# Fitting a minibinder to a phosphotransferase IIB domain

How can a binder cover greasy side chains while satisfying the polar groups between them? That is the problem posed by the bacterial ascorbate-specific phosphotransferase enzyme IIB component, where leucine, isoleucine and valine lie beside serines and a glycine-rich loop.

Target sequence: MLKVIAACGSGMGSSQIIKMKIGKVFKKLGIDVTIQHNSVGEAKSQASSFDVVFCSEVLKSNFKRAEESGTIIIGLKNILSEQEMEEKVIEQIVNKK

Starting minibinder, 92 residues: SMFEGDSPEILIFGILFTLDVIQEAIDLYRSQPEKVDRRLSVDAMELYFRQIREIVRILERRGKISPGQRRYIDSRMASLIRQAREVLAANQ

Modelled complex:
Amino acid sequence: MLKVIAACGSGMGSSQIIKMKIGKVFKKLGIDVTIQHNSVGEAKSQASSFDVVFCSEVLKSNFKRAEESGTIIIGLKNILSEQEMEEKVIEQIVNKK
Amino acid sequence: SMFEGDSPEILIFGILFTLDVIQEAIDLYRSQPEKVDRRLSVDAMELYFRQIREIVRILERRGKISPGQRRYIDSRMASLIRQAREVLAANQ
């Protein structure tokens, strides 16, 4: 089971949609996950304890330290695209093993 | 469109989420410009504004957005566009 965090910099409101879309992608791929969402600031402090971080591509630099420690950082150019999410999960998680 | 299958509530959440992401990108660029690629930021913001406008159009077609919600979204977008222009002008 992978521990996944979806990062939104404000921590406010509506990050439920990215959580739902990420969940649909992993379900389609048959991968068991837990998904948490947080502000980028909160996610930054926790990221090293997660297997995967999703964020906007422009905010990916916040997770450089966690990436160096082994966390997979998936930056999305199209933050709401399930297709892009799936392509990157396959490329960076499934095919990397 | 990747949004046509989503409920009106989910679509509203998508707009609000995307507005927050734009605000966060601007805030990062303003405070730590060395951590942000300018070209990537411009491209991402343009895409995000397009996505918001597309979702609004879908909600309007379905009669599922109130005038108050529309005014709020328009106001947030106008503010974010002004902030983005200011930040990009200040950071060559």

Every structure and outcome here is computed, and no binding has been measured. Each candidate makes substitutions in the running best, initially the starting binder.

## Candidate 1

Q: Binder Gly14 and Thr18, in helix 1, both graze target Leu80, and Thr18 also brushes Ile79. What does Gly14→Ile + Thr18→Phe do?

A: The predicted effect is negative, and the binder cannot be placed reliably. There may be too little room for one or both larger side chains.

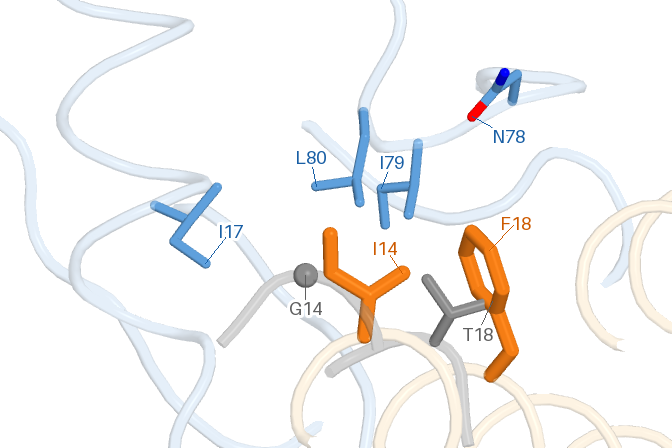
Gly14→Ile + Thr18→Phe, with old side chains gray, new ones orange, and target Ile17, Asn78, Ile79 and Leu80 blue. These views use one predicted model apiece and draw its polar contacts as dashes; only those that persist from model to model count as bonds in the text.

## Candidate 2

Q: Binder loop residue Phe3 rests on target Leu80, while Ala25 in helix 1 just reaches target Leu59. How does Phe3→Asp + Ala25→Tyr fare?

A: It is inferior by the score, with an uncertain pose. Either losing a hydrophobic contact or adding a bulky ring could be responsible.

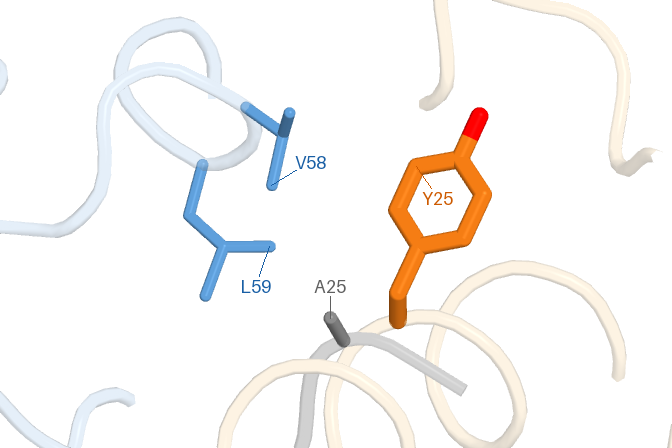
Ala25→Tyr beside target Val58 and Leu59.

## Candidate 3

Q: In helix 1, binder Ile10 lies against target Ile17 and Met20. What follows from Ile10→Lys?

A: Predicted affinity is lower, and no dependable pose emerges. A charged side chain probably suits this nonpolar patch poorly.

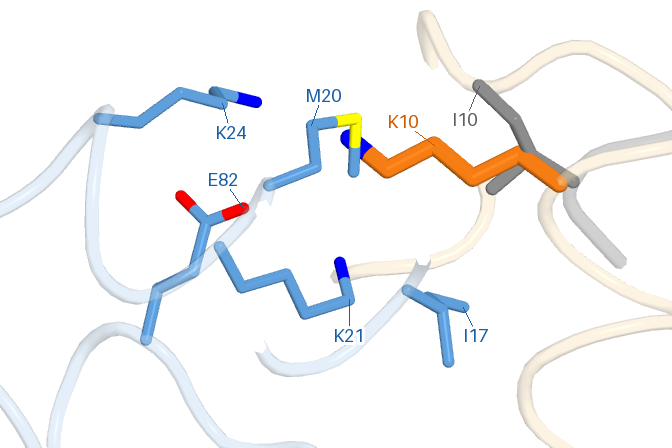
Ile10→Lys, laid onto the earlier design's pose, near target Ile17, Met20, Lys21 and Lys24.

## Candidate 4

Q: In helix 2, binder Leu40 touches target Glu57 and Val58, while Tyr48 hydrogen-bonds to target Ser56 and leans on Ile79. What about Leu40→Val + Tyr48→Asn?

A: The pair is predicted to diminish binding and leaves the pose unresolved. The shorter side chains may fall short of their partners, though their effects cannot be separated.

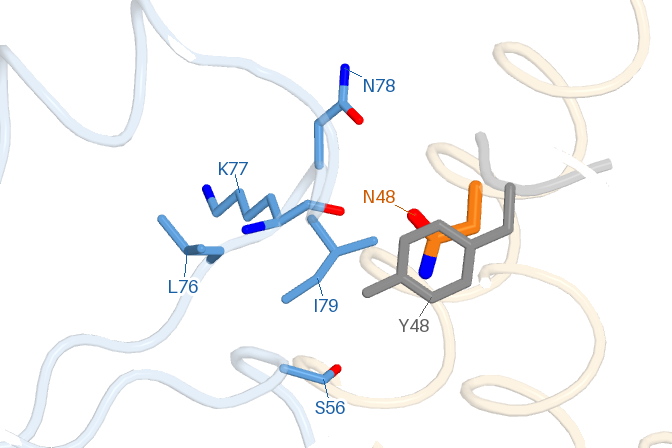
Tyr48→Asn with target Ser56, Lys77, Asn78 and Ile79.

## Candidate 5

Q: Binder Ser41, in helix 2, makes glancing contact with target Val58. What does Ser41→Phe bring?

A: It is predicted to boost binding greatly and becomes the running best. Phe41 settles against Val58, probably burying nonpolar surface that serine leaves exposed. Elsewhere, binder Tyr48 gains a hydrogen bond to the backbone of target Lys77, while binder Asp6 loses its salt bridge to target Lys21.

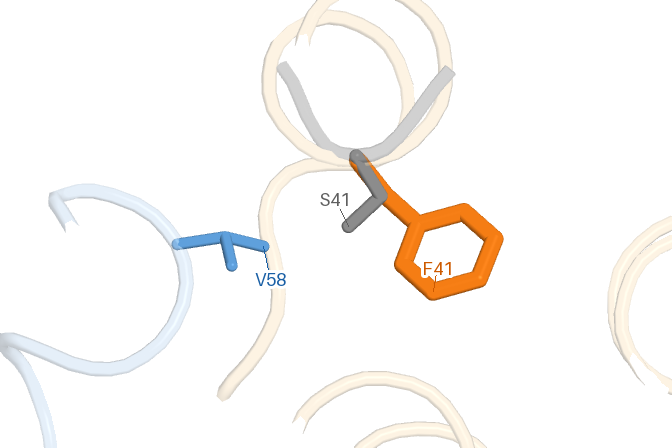
Ser41→Phe next to target Val58.

## Candidate 6

Q: Binder Asp20, in helix 1, touches target Gly9 and hydrogen-bonds to Ser10. How does Asp20→Pro compare?

A: Predicted affinity is about the same, so Asp20 stays. Proline keeps the Gly9 contact but lacks the Ser10 bond, and binder Glu24 loses its bonds to the backbone of target Gly9 and Val40. The contacts do not explain this tolerance.

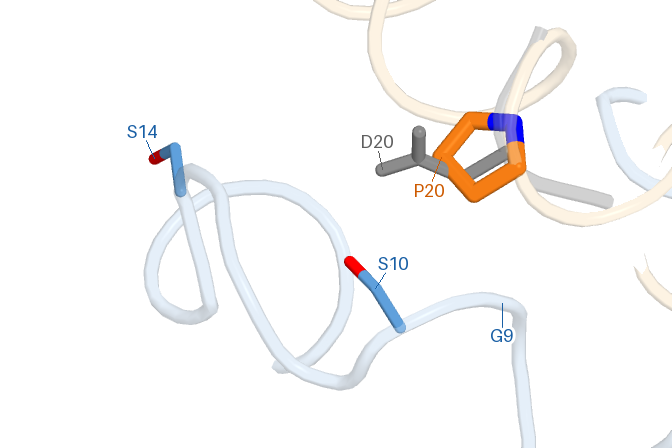
Asp20→Pro with target Gly9, Ser10 and Ser14.

## Candidate 7

Q: Binder Phe17, in helix 1, nestles among target Cys8, Gly9, Ser14, Ser15, Ile17, Ile18, Ile79 and Leu80. Binder loop residue Val36 skims target Val58. What happens with Phe17→Leu + Val36→Trp?

A: This candidate is far less likely to bind, by the model, and has no trustworthy pose. Leucine may underfill the ring's pocket, but tryptophan could also interfere.

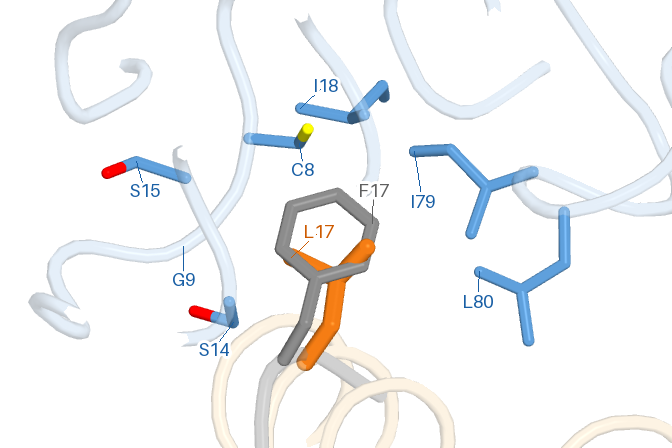
Phe17→Leu among target Cys8, Ser14, Ile18, Ile79 and Leu80.

## Candidate 8

Q: Binder Ile55, in helix 2, only brushes target Leu80. What is the effect of Ile55→Tyr?

A: The predicted effect is strongly negative. Tyr55 finds no consistent partner, and binder Phe13, Phe17 and Val21 each lose a target contact. The larger ring may disturb the seating of helix 1.

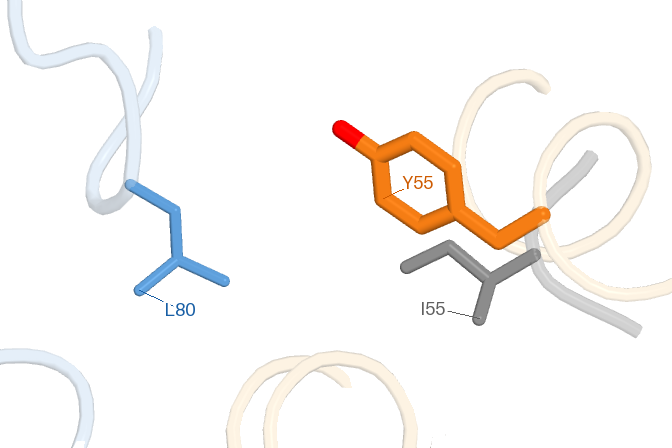
Ile55→Tyr near target Leu80.

## Candidate 9

Q: In helix 1, binder Leu16 grazes target Ser14 and binder Val21 meets target Ile79. Where does Leu16→Met + Val21→Leu rank?

A: It is far inferior by the score. Met16 remains marginal and Leu21 adds contact with target Ser56, but binder Phe3, Phe13 and Phe17 lose contacts. Extra bulk at position 21 may wedge the surfaces apart, although methionine could contribute.

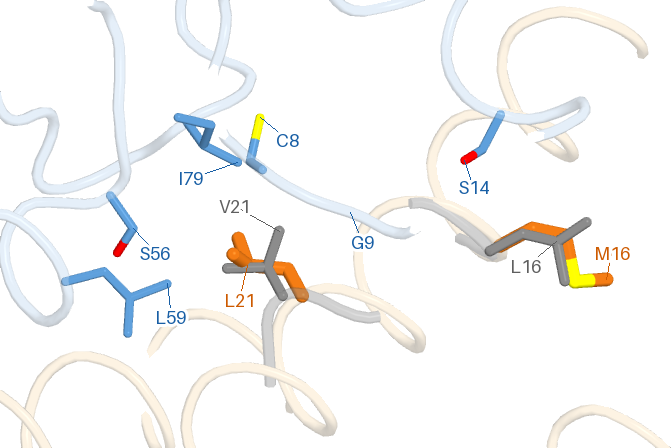
Leu16→Met + Val21→Leu with target Cys8, Ser14, Ser56 and Ile79.

## Candidate 10

Q: Binder Ser7 sits in a loop without any lasting target contact. What does Ser7→Pro do?

A: The predicted effect is neutral, and Ser7 is kept. Proline also has no regular partner, which likely explains the indifference.

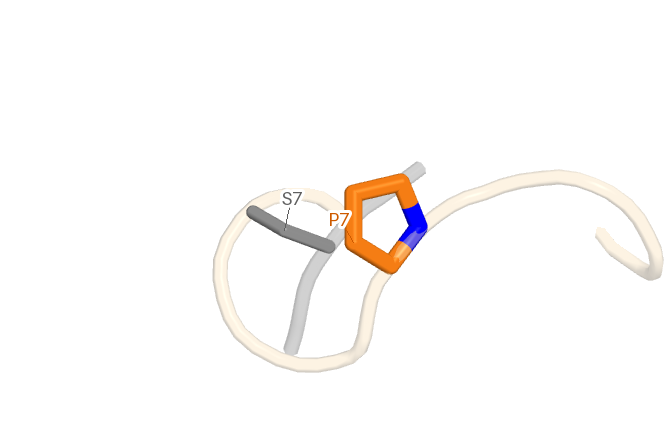
Ser7→Pro, with no target residue near enough to draw.

## Candidate 11

Q: Binder Leu40, in helix 2, now rests against target Glu57. How does Leu40→Phe turn out?

A: Predicted affinity is much lower. Phe40 still touches Glu57, so the contacts offer no explanation.

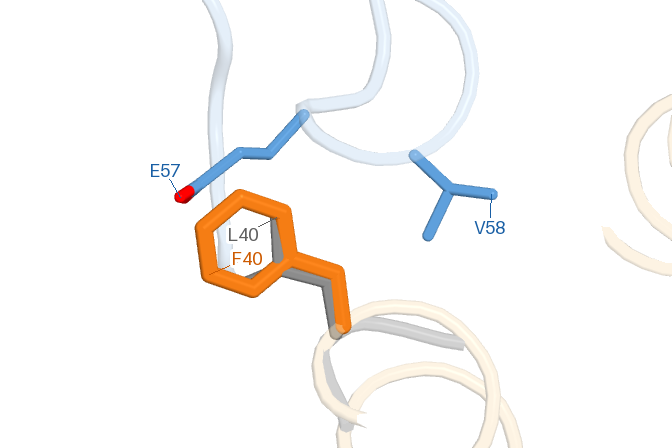
Leu40→Phe beside target Glu57 and Val58.

## Candidate 12

Q: Binder Phe17 occupies the pocket around target Cys8, Ile18 and Ile79, and binder Val36 lightly touches target Val58. What comes of Phe17→Ser + Val36→Phe?

A: The pair is predicted to diminish binding sharply, with no reliable placement. Serine would probably leave the pocket mostly empty, but position 36 again changes too.

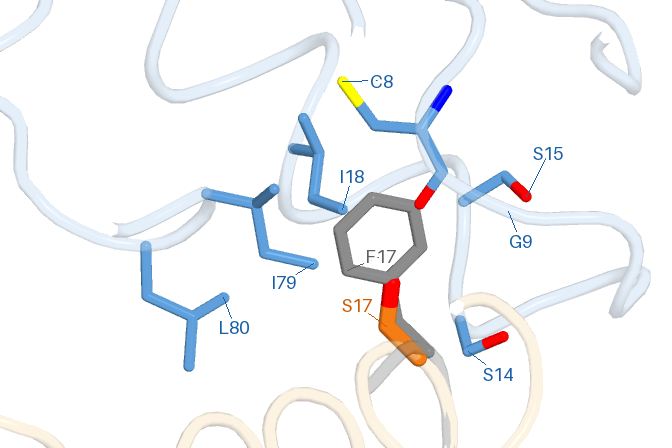
Phe17→Ser among target Cys8, Ser14, Ile18, Ile79 and Leu80.

## Candidate 13

Q: Binder Phe41, in helix 2, covers target Val58. What happens when Phe41→Tyr adds a hydroxyl?

A: The two are about level by the score, and Phe41 remains. Tyr41 also covers Val58, suggesting that the shared ring is what counts. Binder Tyr48 loses its bond to the backbone of target Lys77 at little apparent cost.

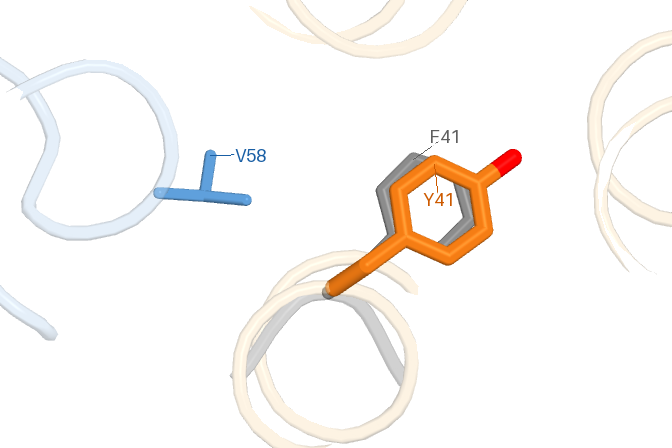
Phe41→Tyr next to target Val58.

## Candidate 14

Q: Binder Val21, in helix 1, sits against target Ile79. How does Val21→Glu fare?

A: By the model, it is much less likely to bind. Glu21 touches target Cys8 and hydrogen-bonds to the Gly9 backbone, while binder Tyr48 loses its bond to target Ser56. Burying a longer, charged side chain probably costs more than the new bond repays.

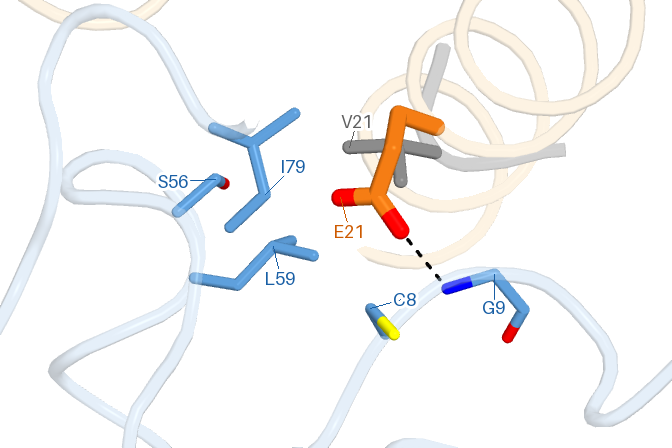
Val21→Glu with target Cys8, Gly9, Ser56 and Ile79.

## Candidate 15

Q: Binder Leu28 in helix 1 contacts target Leu59, and binder Leu47 in helix 2 contacts target Asn78. What results from Leu28→Phe + Leu47→Ala?

A: The predicted effect is negative. Phe28 reaches target Leu59 and Asn62, while Ala47 only skims target Lys77 and Asn78. Lost packing at position 47 or an awkward ring at 28 could account for it.

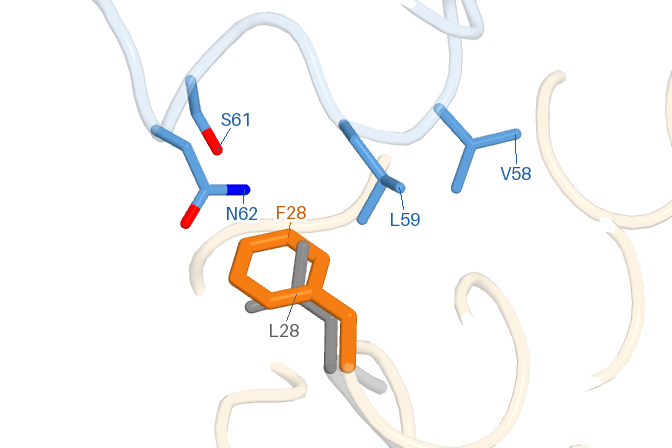
Leu28→Phe near target Val58, Leu59, Ser61 and Asn62.

## Candidate 16

Q: In helix 1, binder Phe13 lies on target Ser14 and Ile17, and binder Leu28 on target Leu59. What about Phe13→Met + Leu28→Ile?

A: Predicted affinity is higher, and both substitutions enter the running best. Ile28 spans target Val40 and Leu59, whereas Met13 merely brushes target Gly13, Ser14 and Ile17. Binder Asp20 moves its hydrogen bond from target Ser10 to the Gly11 backbone. Isoleucine's branching may fit this hydrophobic patch better, but neither substitution is tested alone.

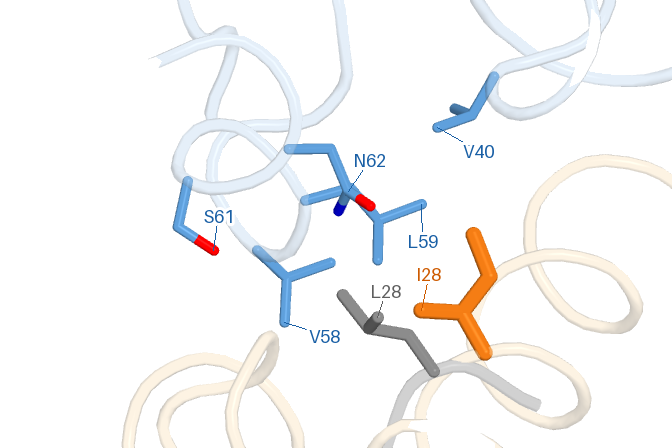
Leu28→Ile near target Val40, Val58, Leu59 and Asn62.

## Candidate 17

Q: Binder Gln51, in helix 2, hydrogen-bonds to target Asn78. What does Gln51→Phe do?

A: By the score, it is far inferior. Phe51 rests on target Leu80 but cannot form the hydrogen bond, and binder Ile10, Val21 and Glu24 lose contacts. The ring may deprive Asn78 of a partner and shift helix 1.

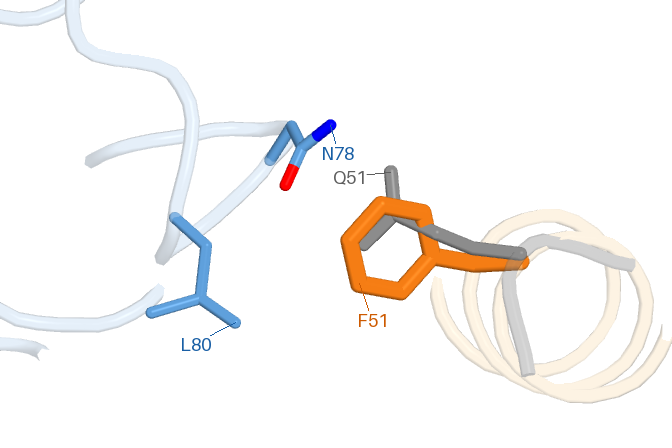
Gln51→Phe with target Asn78 and Leu80.

## What this target wants

The overall best is candidate 16, carrying Phe13→Met + Leu28→Ile + Ser41→Phe. It is far superior to the start by the score, and its interface is predicted with confidence.

Final sequence: SMFEGDSPEILIMGILFTLDVIQEAIDIYRSQPEKVDRRLFVDAMELYFRQIREIVRILERRGKISPGQRRYIDSRMASLIRQAREVLAANQ

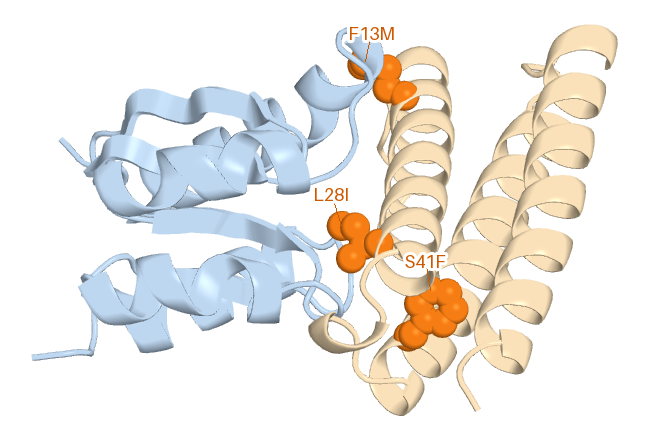
The final complex, with the target pale blue, the binder pale orange and side chains that differ from the start as orange spheres.

Along binder helix 1, the predictions favor hydrophobic side chains of well-matched size: Ile10 on target Ile17 and Met20, Phe17 among target Cys8, Ile18 and Ile79, compact Val21 beside target Cys8, and Ile28 across target Val40 and Leu59. The evidence for positions 17 and 28 comes only from paired substitutions. Binder Asp20 and Glu24 hydrogen-bond to the target backbone, although proline is tolerated at position 20.

On helix 2, the clearest preference is for an aromatic ring, Phe or Tyr, at position 41 over target Val58. The predictions also favor keeping polar Gln51 opposite target Asn78 and, less certainly, Leu47 against target Lys77 and Asn78, with Tyr48 reaching target Ser56 and Ile79.

They disfavor lysine at binder position 10, glutamate at 21, and the aromatic replacements tried at 40, 51 and 55. A new contact is best judged alongside the contacts it displaces.